# Mutating an antibody against a GIY-YIG domain-containing protein

The target is a bacterial GIY-YIG domain-containing protein.

Target sequence: MNKKSIQLDWKGYFEYTDGNVQKYAPTKAGVYKIGIKQKDEKLAVRYVGQANDLDRRLKEHLDLDNEPNECLVERLRKYHAEFSFAEVSTQSDRDGAEKALYDFYKPACNDADTIPNGPDIEINPR

Starting antibody Fv, with heavy (HC) and light (LC) chains each numbered sequentially: VH: EVQLVQSGAEVKKPGASVKVSCKASGYTFTNHFMHWVRQAPGQGLEWMGRISSSYGETNYAQKFQGRVTMTRDTSISTAYMELSRLRSDDTAVYYCARGILNYWGQGTLVTVSS VL: QSVLTQPPSVSEAPRQRVTISCSGSSSNIGKSQVHWYQQLPGKAPKLLIYYDSRRFAGVSDRFSGSKSGTSASLAISGLQSEDEADYYCAAVDRSLREVVFGGGTKLTVL

Here is the predicted structure of the unmutated complex.
């Protein structure tokens, strides 16, 4: 039996601001990455996630007084951040994709205990 | 295994203060906010505030602003909540809870009686 | 007077299905993720559902969560006597800048 494979259509990276989220992120379901720009211009992915509404979820993280992830709050206050996302319509595929992204990047700000037990799927992480 | 272990039950008189501790283990203490939630006997859950474990910045529920102080000691992975000018209606079980409130301490009963 | 409104109690027969509602506003459920907690008698609350519909580790697939607009719902299928507990919804209220809870729902399995 072949392992399911999904080719994600990544958009971004965009500077992580309310304006850019409003402009670029759709009100569609998908997965996303939040990266911190390093001195060598490379991004280090610090958080991965999924949402039923990418625009709303990405805006929620920018409301730092209300953001529950302290590691993410610290990064977003201190550093230049960018975001990237891909639409994924089904919950099962989003669970699998989020799990695959977590396994690939091992982002410092993700709580391993909140990563879904999604299907074992293959994706293009970038 | 994530564990949050709180200090023991306390009995206080009105006007006093109480300080409850919450010792964390099994995770990186400075990566997660610590919240405090209380529950009066027979009542629901009431959020009191949170503290950044890394920086010590606090966000208190308006109801407790001016009476609650939350602190932490990162060297021993311990958070503290102090409630001052206690009243009888502060009698409750006080919980610490981490992050999205995904892990909870066992609770600390504080009884305020004259 | 909780910010989120839940029915005070619900009851249903074993092996049946029950839903528990959680009604809020555009400043909380409408703009924030909803979490659900189970509290067994004499115990601390424990997380069941987070991010509107995600089951936490070790939680039976008999539990499911959903959200629509400013309301959320917890469903429990195949009811068992050990499901008797208080259930709370929670969300961030972005106007108050606080975590808000529902008043709690006592589930009885008859």

Every structure and binding outcome here comes from computer prediction, not measurement.

## Round 1: HC Arg50 and HC Asn102

Serine goes in place of HC Arg50, which hydrogen-bonds to the target's backbone at Asp65 and Glu67, and tyrosine in place of HC Asn102, which bonds to target Asp111.

The modelled interaction gets far weaker, with no reliable binding pose. Serine probably cannot span the distance arginine covers, though the bulky tyrosine may also interfere.

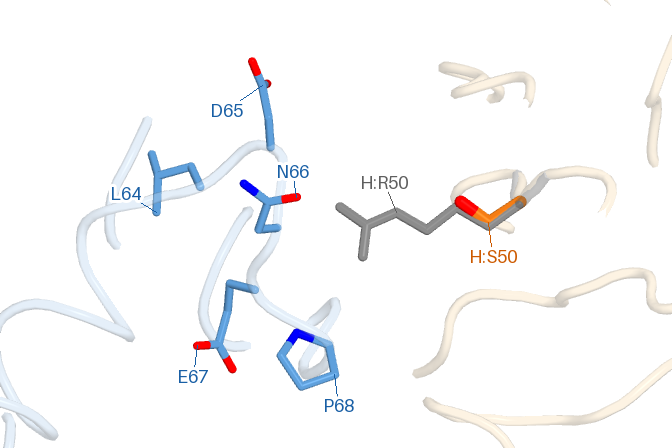
Serine (orange) in place of HC Arg50 (gray), overlaid on the earlier pose beside target residues Leu64 to Pro68 (blue). The close-ups each come from a single predicted structure, whose polar contacts are dashed; the text counts only contacts that most of the models share.

## Round 2: HC Ser52 and LC Gly30

This round puts leucine in place of HC Ser52, a hydrogen-bond partner of target Glu70, and serine in place of LC Gly30, which grazes target Arg56.

The variant ranks far worse and cannot be placed with confidence. Leucine has no hydroxyl to offer the carboxylate, and losing glycine could strain the LC loop.

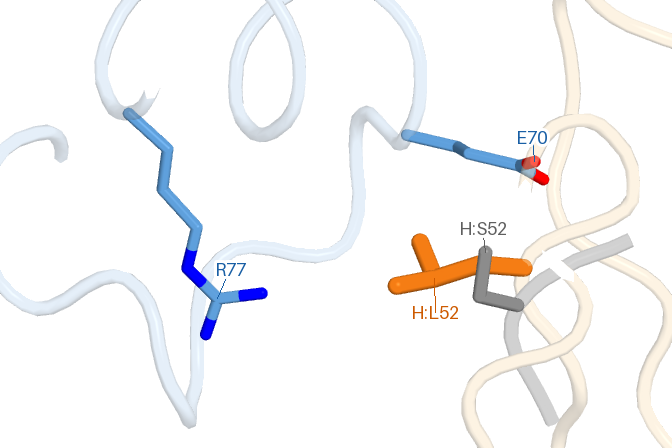
Leucine in place of HC Ser52, with target Glu70 and Arg77.

## Round 3: LC Tyr50 and LC Arg94

Valine comes in place of LC Tyr50, a framework residue that rests on target Thr114 and hydrogen-bonds to its backbone. Lysine comes in place of LC Arg94, which salt-bridges target Asp63 and lies against Glu60 and Asn66.

The modelled interaction is much weaker, its geometry uncertain. Lysine preserves the charge, so the lost tyrosine ring and hydroxyl seem the likelier cause.

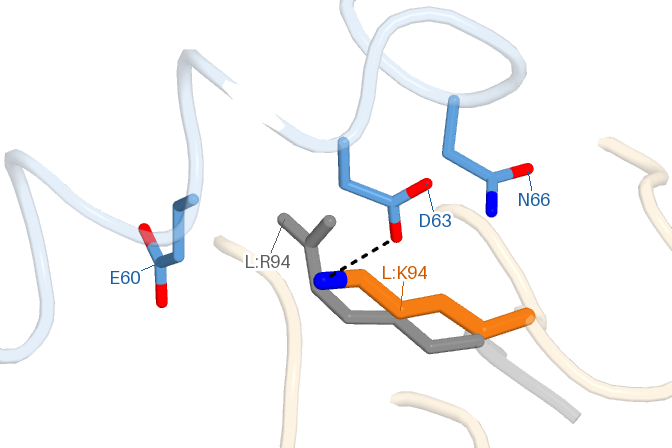
Lysine in place of LC Arg94, with target Glu60, Asp63 and Asn66.

## Round 4: HC Asn59 and LC Val92

Next are aspartate in place of HC Asn59, which brushes target Asp65, and proline in place of LC Val92, which sits against target Asn66.

This pair ranks far worse, without a dependable pose. Aspartate may repel the target's Asp65, while proline may distort CDR-L3.

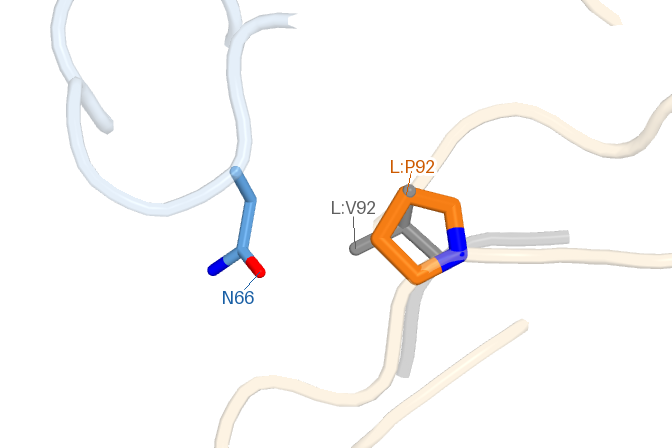
Proline in place of LC Val92, with target Asn66.

## Round 5: HC Phe33 and LC Arg54

Tryptophan goes in place of HC Phe33, which nestles against target Pro68, Asn69, Glu70 and Val73 and bonds to Glu70 through its backbone. Phenylalanine goes in place of LC Arg54, which salt-bridges target Glu98 and contacts Gln50 and Pro116.

The modelled interaction gets much weaker, and no clear complex emerges. Tryptophan may be too large for its niche, or phenylalanine too greasy for a polar patch.

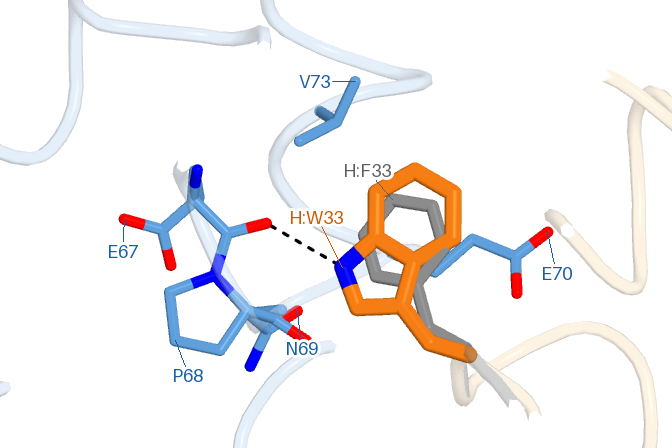
Tryptophan in place of HC Phe33, with target Glu67 to Glu70 and Val73.

## Round 6: HC Phe33 and LC Arg97

Now aspartate is tried in place of HC Phe33, the ring against target Pro68 and Val73, with asparagine in place of LC Arg97, which salt-bridges target Asp65.

The design ranks far worse, with an unresolved pose. Trading a hydrophobic ring for a negative charge near the target's Glu70 is a plausible culprit.

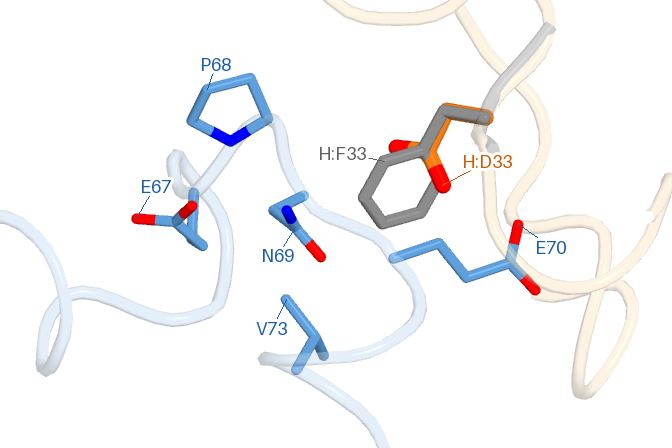
Aspartate in place of HC Phe33, overlaid on the earlier pose with target Glu67 to Glu70 and Val73.

## Round 7: HC Ser54 and LC Arg54

The mutations are arginine in place of HC Ser54, whose backbone bonds to target Glu70, and glycine in place of LC Arg54, the partner of target Gln50, Glu98 and Pro116.

A far weaker modelled interaction follows, with no trustworthy pose. Arginine might crowd CDR-H2, and glycine leaves no side chain to meet the target's Gln50.

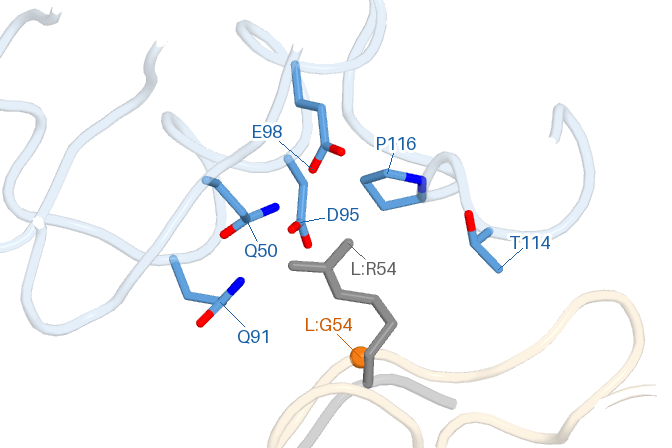
Glycine in place of LC Arg54, with target residues including Gln50, Glu98 and Pro116.

## Round 8: LC Lys31 and LC Tyr50

Leucine goes in place of LC Lys31, in marginal contact with target Glu60, and phenylalanine in place of LC Tyr50, which bonds to the backbone of target Thr114.

The variant ranks worse. LC Phe50 still rests on Thr114 but loses the hydrogen bond, LC Leu31 remains marginal, and HC Asn31 gains packing against target Cys71. The missing hydroxyl is the simplest explanation, although the leucine could contribute.

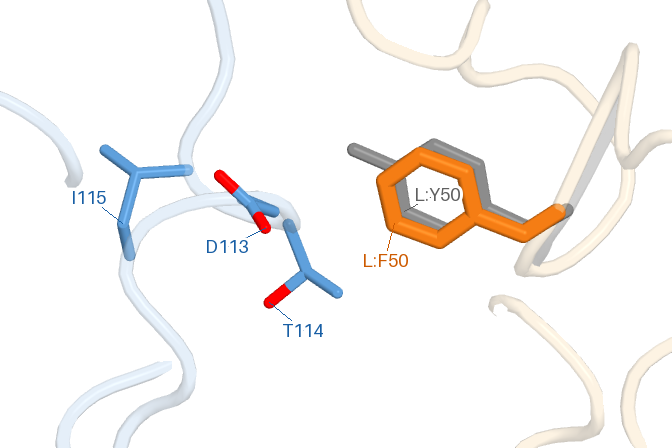
Phenylalanine in place of LC Tyr50, with target Asp113, Thr114 and Ile115.

## Round 9: HC Asn31 and LC Asp93

Here isoleucine stands in place of HC Asn31, which shares a backbone hydrogen bond with target Cys71, and valine in place of LC Asp93, which skims target Asn66.

The modelled interaction becomes far weaker and the pose doubtful. Neither old side chain has a substantial target contact, so the contacts do not explain this.

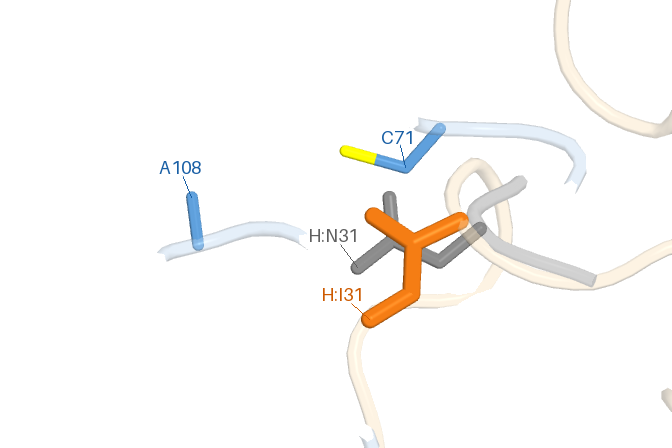
Isoleucine in place of HC Asn31, with target Cys71 and Ala108.

## Round 10: LC Gln33 and LC Asp93

Arginine enters in place of LC Gln33, which leans on target Arg57, and serine in place of LC Asp93, at the fringe of target Asn66.

The result ranks far worse, with no convincing placement. A long, positive side chain beside the target's Arg56 and Arg57 probably brings crowding and repulsion, though both mutations tried at LC Asp93 accompany large drops.

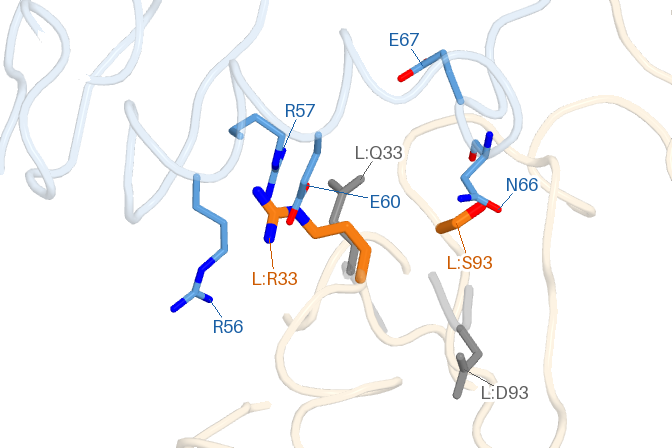
Arginine in place of LC Gln33 and serine in place of LC Asp93, overlaid on the earlier pose with target residues including Arg56, Arg57 and Asn66.

## Round 11: HC Ser52 and HC Gly99

This time it is histidine in place of HC Ser52, bonded to target Glu70, and asparagine in place of HC Gly99, which just reaches target Pro68.

The modelled interaction gets far weaker, leaving the complex ill-defined. Both mutations add bulk where there may be little room.

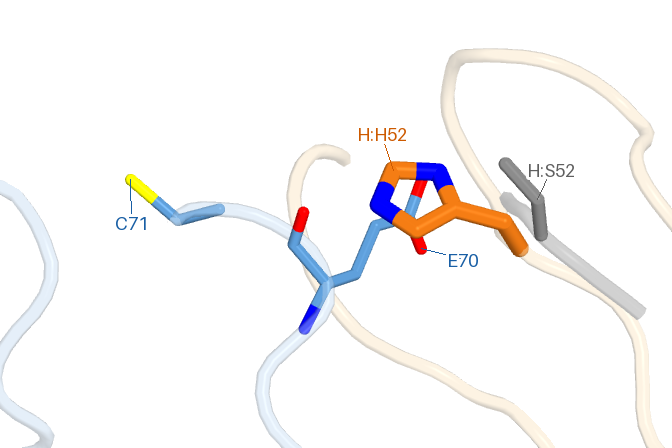
Histidine in place of HC Ser52, overlaid on the earlier pose with target Glu70 and Cys71.

## Round 12: LC Lys31 and LC Gln33

Serine goes in place of both LC Lys31, which grazes target Glu60, and LC Gln33, which lies against target Arg57.

The modelled interaction gets stronger, and this becomes the working design. LC Ser33 hydrogen-bonds to target Arg56 and Glu60, while LC Ser31 only brushes them. LC Tyr51 now packs against and bonds to target Arg57, and LC Asp52 salt-bridges Arg56, although LC Arg54 and LC Arg94 shed some packing. Smaller side chains seem to let the light chain settle against this charged helix.

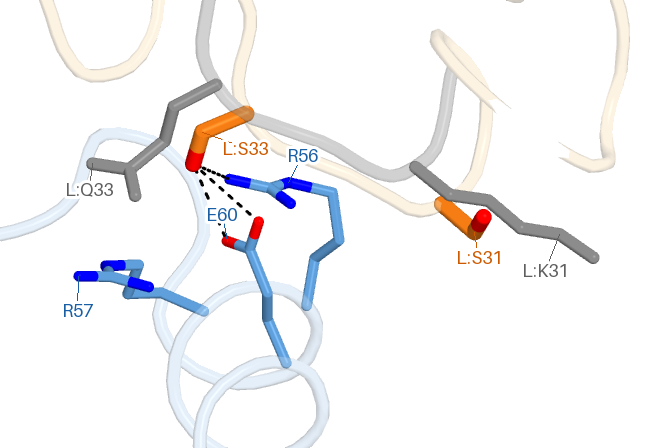
Serines in place of LC Lys31 and LC Gln33, with target Arg56, Arg57 and Glu60.

## Round 13: HC Ser52 and LC Tyr50

Asparagine comes in place of HC Ser52, which bonds to target Glu70, and arginine in place of LC Tyr50, which rests on and bonds to target Thr114.

The variant ranks far worse than the working design and lacks a credible pose. Both newcomers can donate hydrogen bonds, so shape probably matters too at one or both sites.

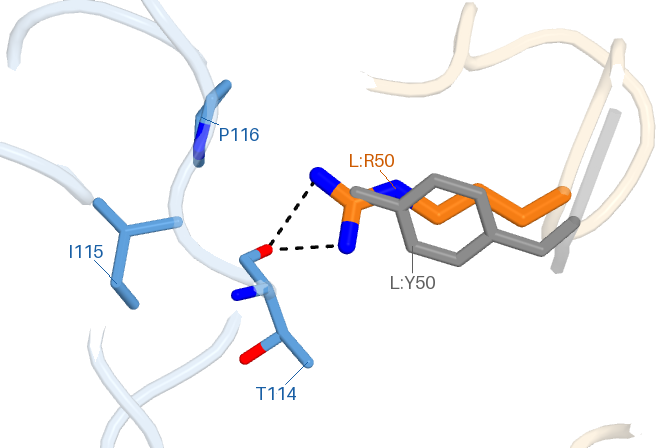
Arginine in place of LC Tyr50, with target Thr114, Ile115 and Pro116.

## Round 14: HC Ile100 and LC Ser53

Phenylalanine is put in place of HC Ile100, which contacts target Pro68, and aspartate in place of LC Ser53, which hydrogen-bonds to target Asn52.

The modelled interaction gets weaker. LC Asp53 keeps the bond, and HC Phe100 reaches both Pro68 and target Thr114, but LC Tyr50 loses its packing there. At target Asp111, HC Asn102 loses its bond and HC His32 swaps packing for one. The larger ring may be displacing its neighbors.

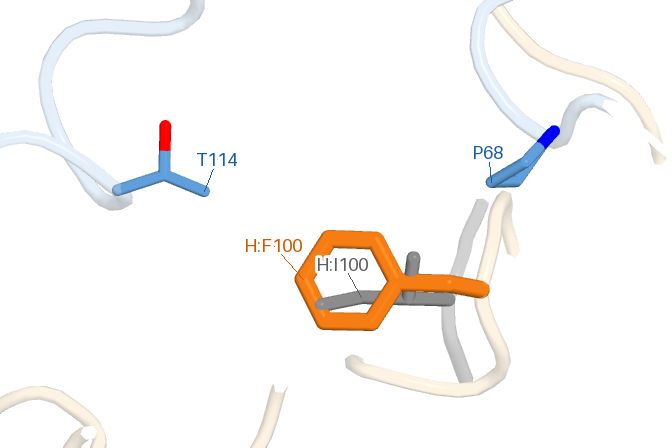
Phenylalanine in place of HC Ile100, with target Pro68 and Thr114.

## Round 15: LC Ser53 and LC Arg54

Asparagine goes in place of LC Ser53, bonded to target Asn52. Glutamine goes in place of LC Arg54, which now contacts target Gln50, salt-bridges Glu98 and bonds to the Thr114 backbone.

The pair ranks better and joins the working design. LC Asn53 bonds to target Gln91 instead, and LC Gln54 keeps only the Gln50 packing. The salt bridge appears dispensable, and neutral amides may suit this polar patch, but the contacts do not fully explain the gain.

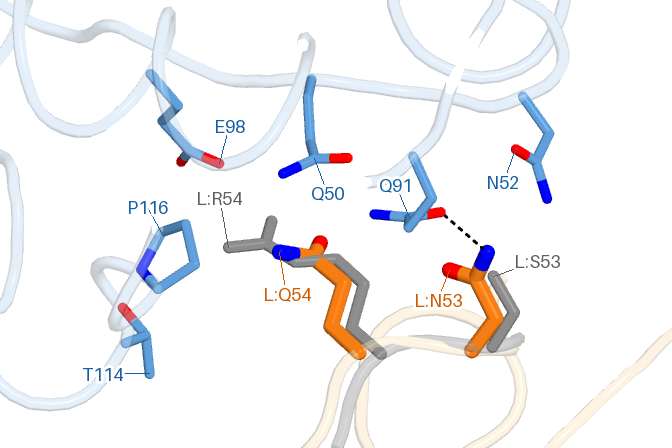
Asparagine in place of LC Ser53 and glutamine in place of LC Arg54, with target residues including Gln50, Asn52, Gln91 and Glu98.

## Round 16: HC Ser54 and LC Ser33

Lysine is tried in place of HC Ser54, whose backbone bonds to target Glu70, and glutamate in place of LC Ser33, which bonds to target Arg56 and Glu60.

The modelled interaction gets far weaker. HC Lys54 keeps the backbone bond and salt-bridges target Glu74, and LC Glu33 salt-bridges target Arg57. However, the glutamate sits near Glu60, the serine's bonds vanish, and LC Tyr51's packing and LC Asp52's salt bridge are lost. Repulsion and crowding likely outweigh the new ion pairs.

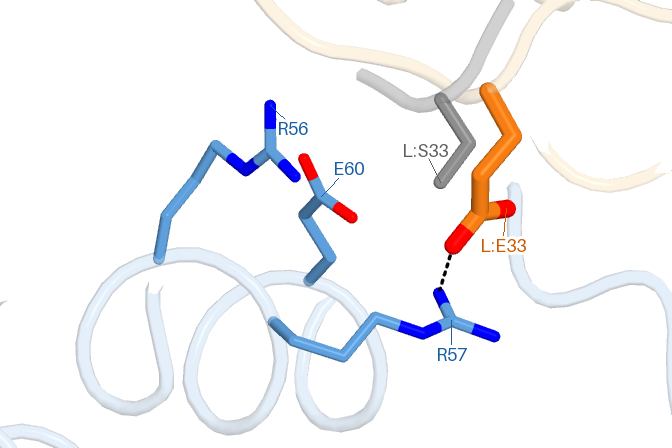
Glutamate in place of LC Ser33, with target Arg56, Arg57 and Glu60.

## Round 17: HC Met34 and LC Arg97

Isoleucine goes in place of HC Met34, which has no lasting target contact, and serine in place of LC Arg97, which salt-bridges target Asp65.

The variant ranks better, and both mutations are kept. LC Ser97 hydrogen-bonds to target Asn66, HC Ile34 stays out of contact, and HC Asn102 loses its bond to target Asp111. A short hydrogen bond may serve better than a flexible salt bridge, or isoleucine may steady CDR-H1 from within.

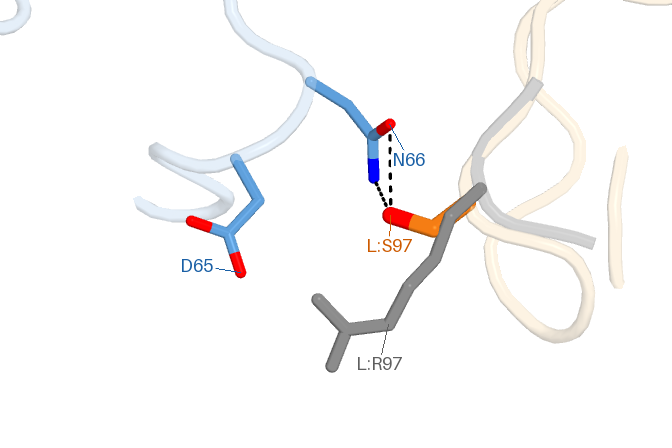
Serine in place of LC Arg97, with target Asp65 and Asn66.

## The resulting design

The best design overall is that of round 17, carrying HC Ile34 and LC Ser31, Ser33, Asn53, Gln54 and Ser97. It ranks far better than the start, with a confidently predicted interface.

Final sequences: VH: EVQLVQSGAEVKKPGASVKVSCKASGYTFTNHFIHWVRQAPGQGLEWMGRISSSYGETNYAQKFQGRVTMTRDTSISTAYMELSRLRSDDTAVYYCARGILNYWGQGTLVTVSS VL: QSVLTQPPSVSEAPRQRVTISCSGSSSNIGSSSVHWYQQLPGKAPKLLIYYDNQRFAGVSDRFSGSKSGTSASLAISGLQSEDEADYYCAAVDRSLSEVVFGGGTKLTVL

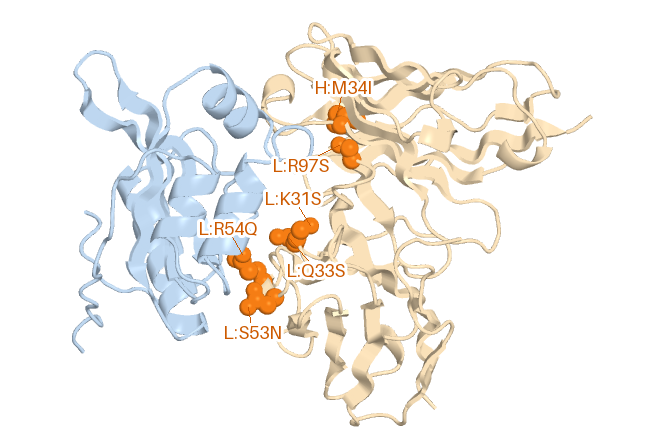
The final complex, with the target pale blue, the antibody pale orange and the changed side chains as orange spheres.

## What this target wants

Mutations always came in pairs, so each preference is an inference. Around the target's Asp65 to Val73, the predictions favor HC Phe33 and HC Ile100 packing against Pro68, a long HC Arg50 reaching the backbone, and a small HC Ser52 bonding to Glu70. At the target's Asp111 to Thr114, they favor LC Tyr50 with its hydroxyl intact, alongside the never-mutated HC Arg98 and HC Tyr103.

Elsewhere, the predictions favor neutral polar side chains: serines at LC 31 and 33 facing the target's Arg56, Arg57 and Glu60, amides at LC 53 and 54 facing Gln91 and Gln50, and serine at LC 97 facing Asn66.

They argue against extra bulk at HC 33, 52 and 100, either charge at LC 33, and chasing salt bridges at the expense of fit. Two of the three modelled improvements give one up.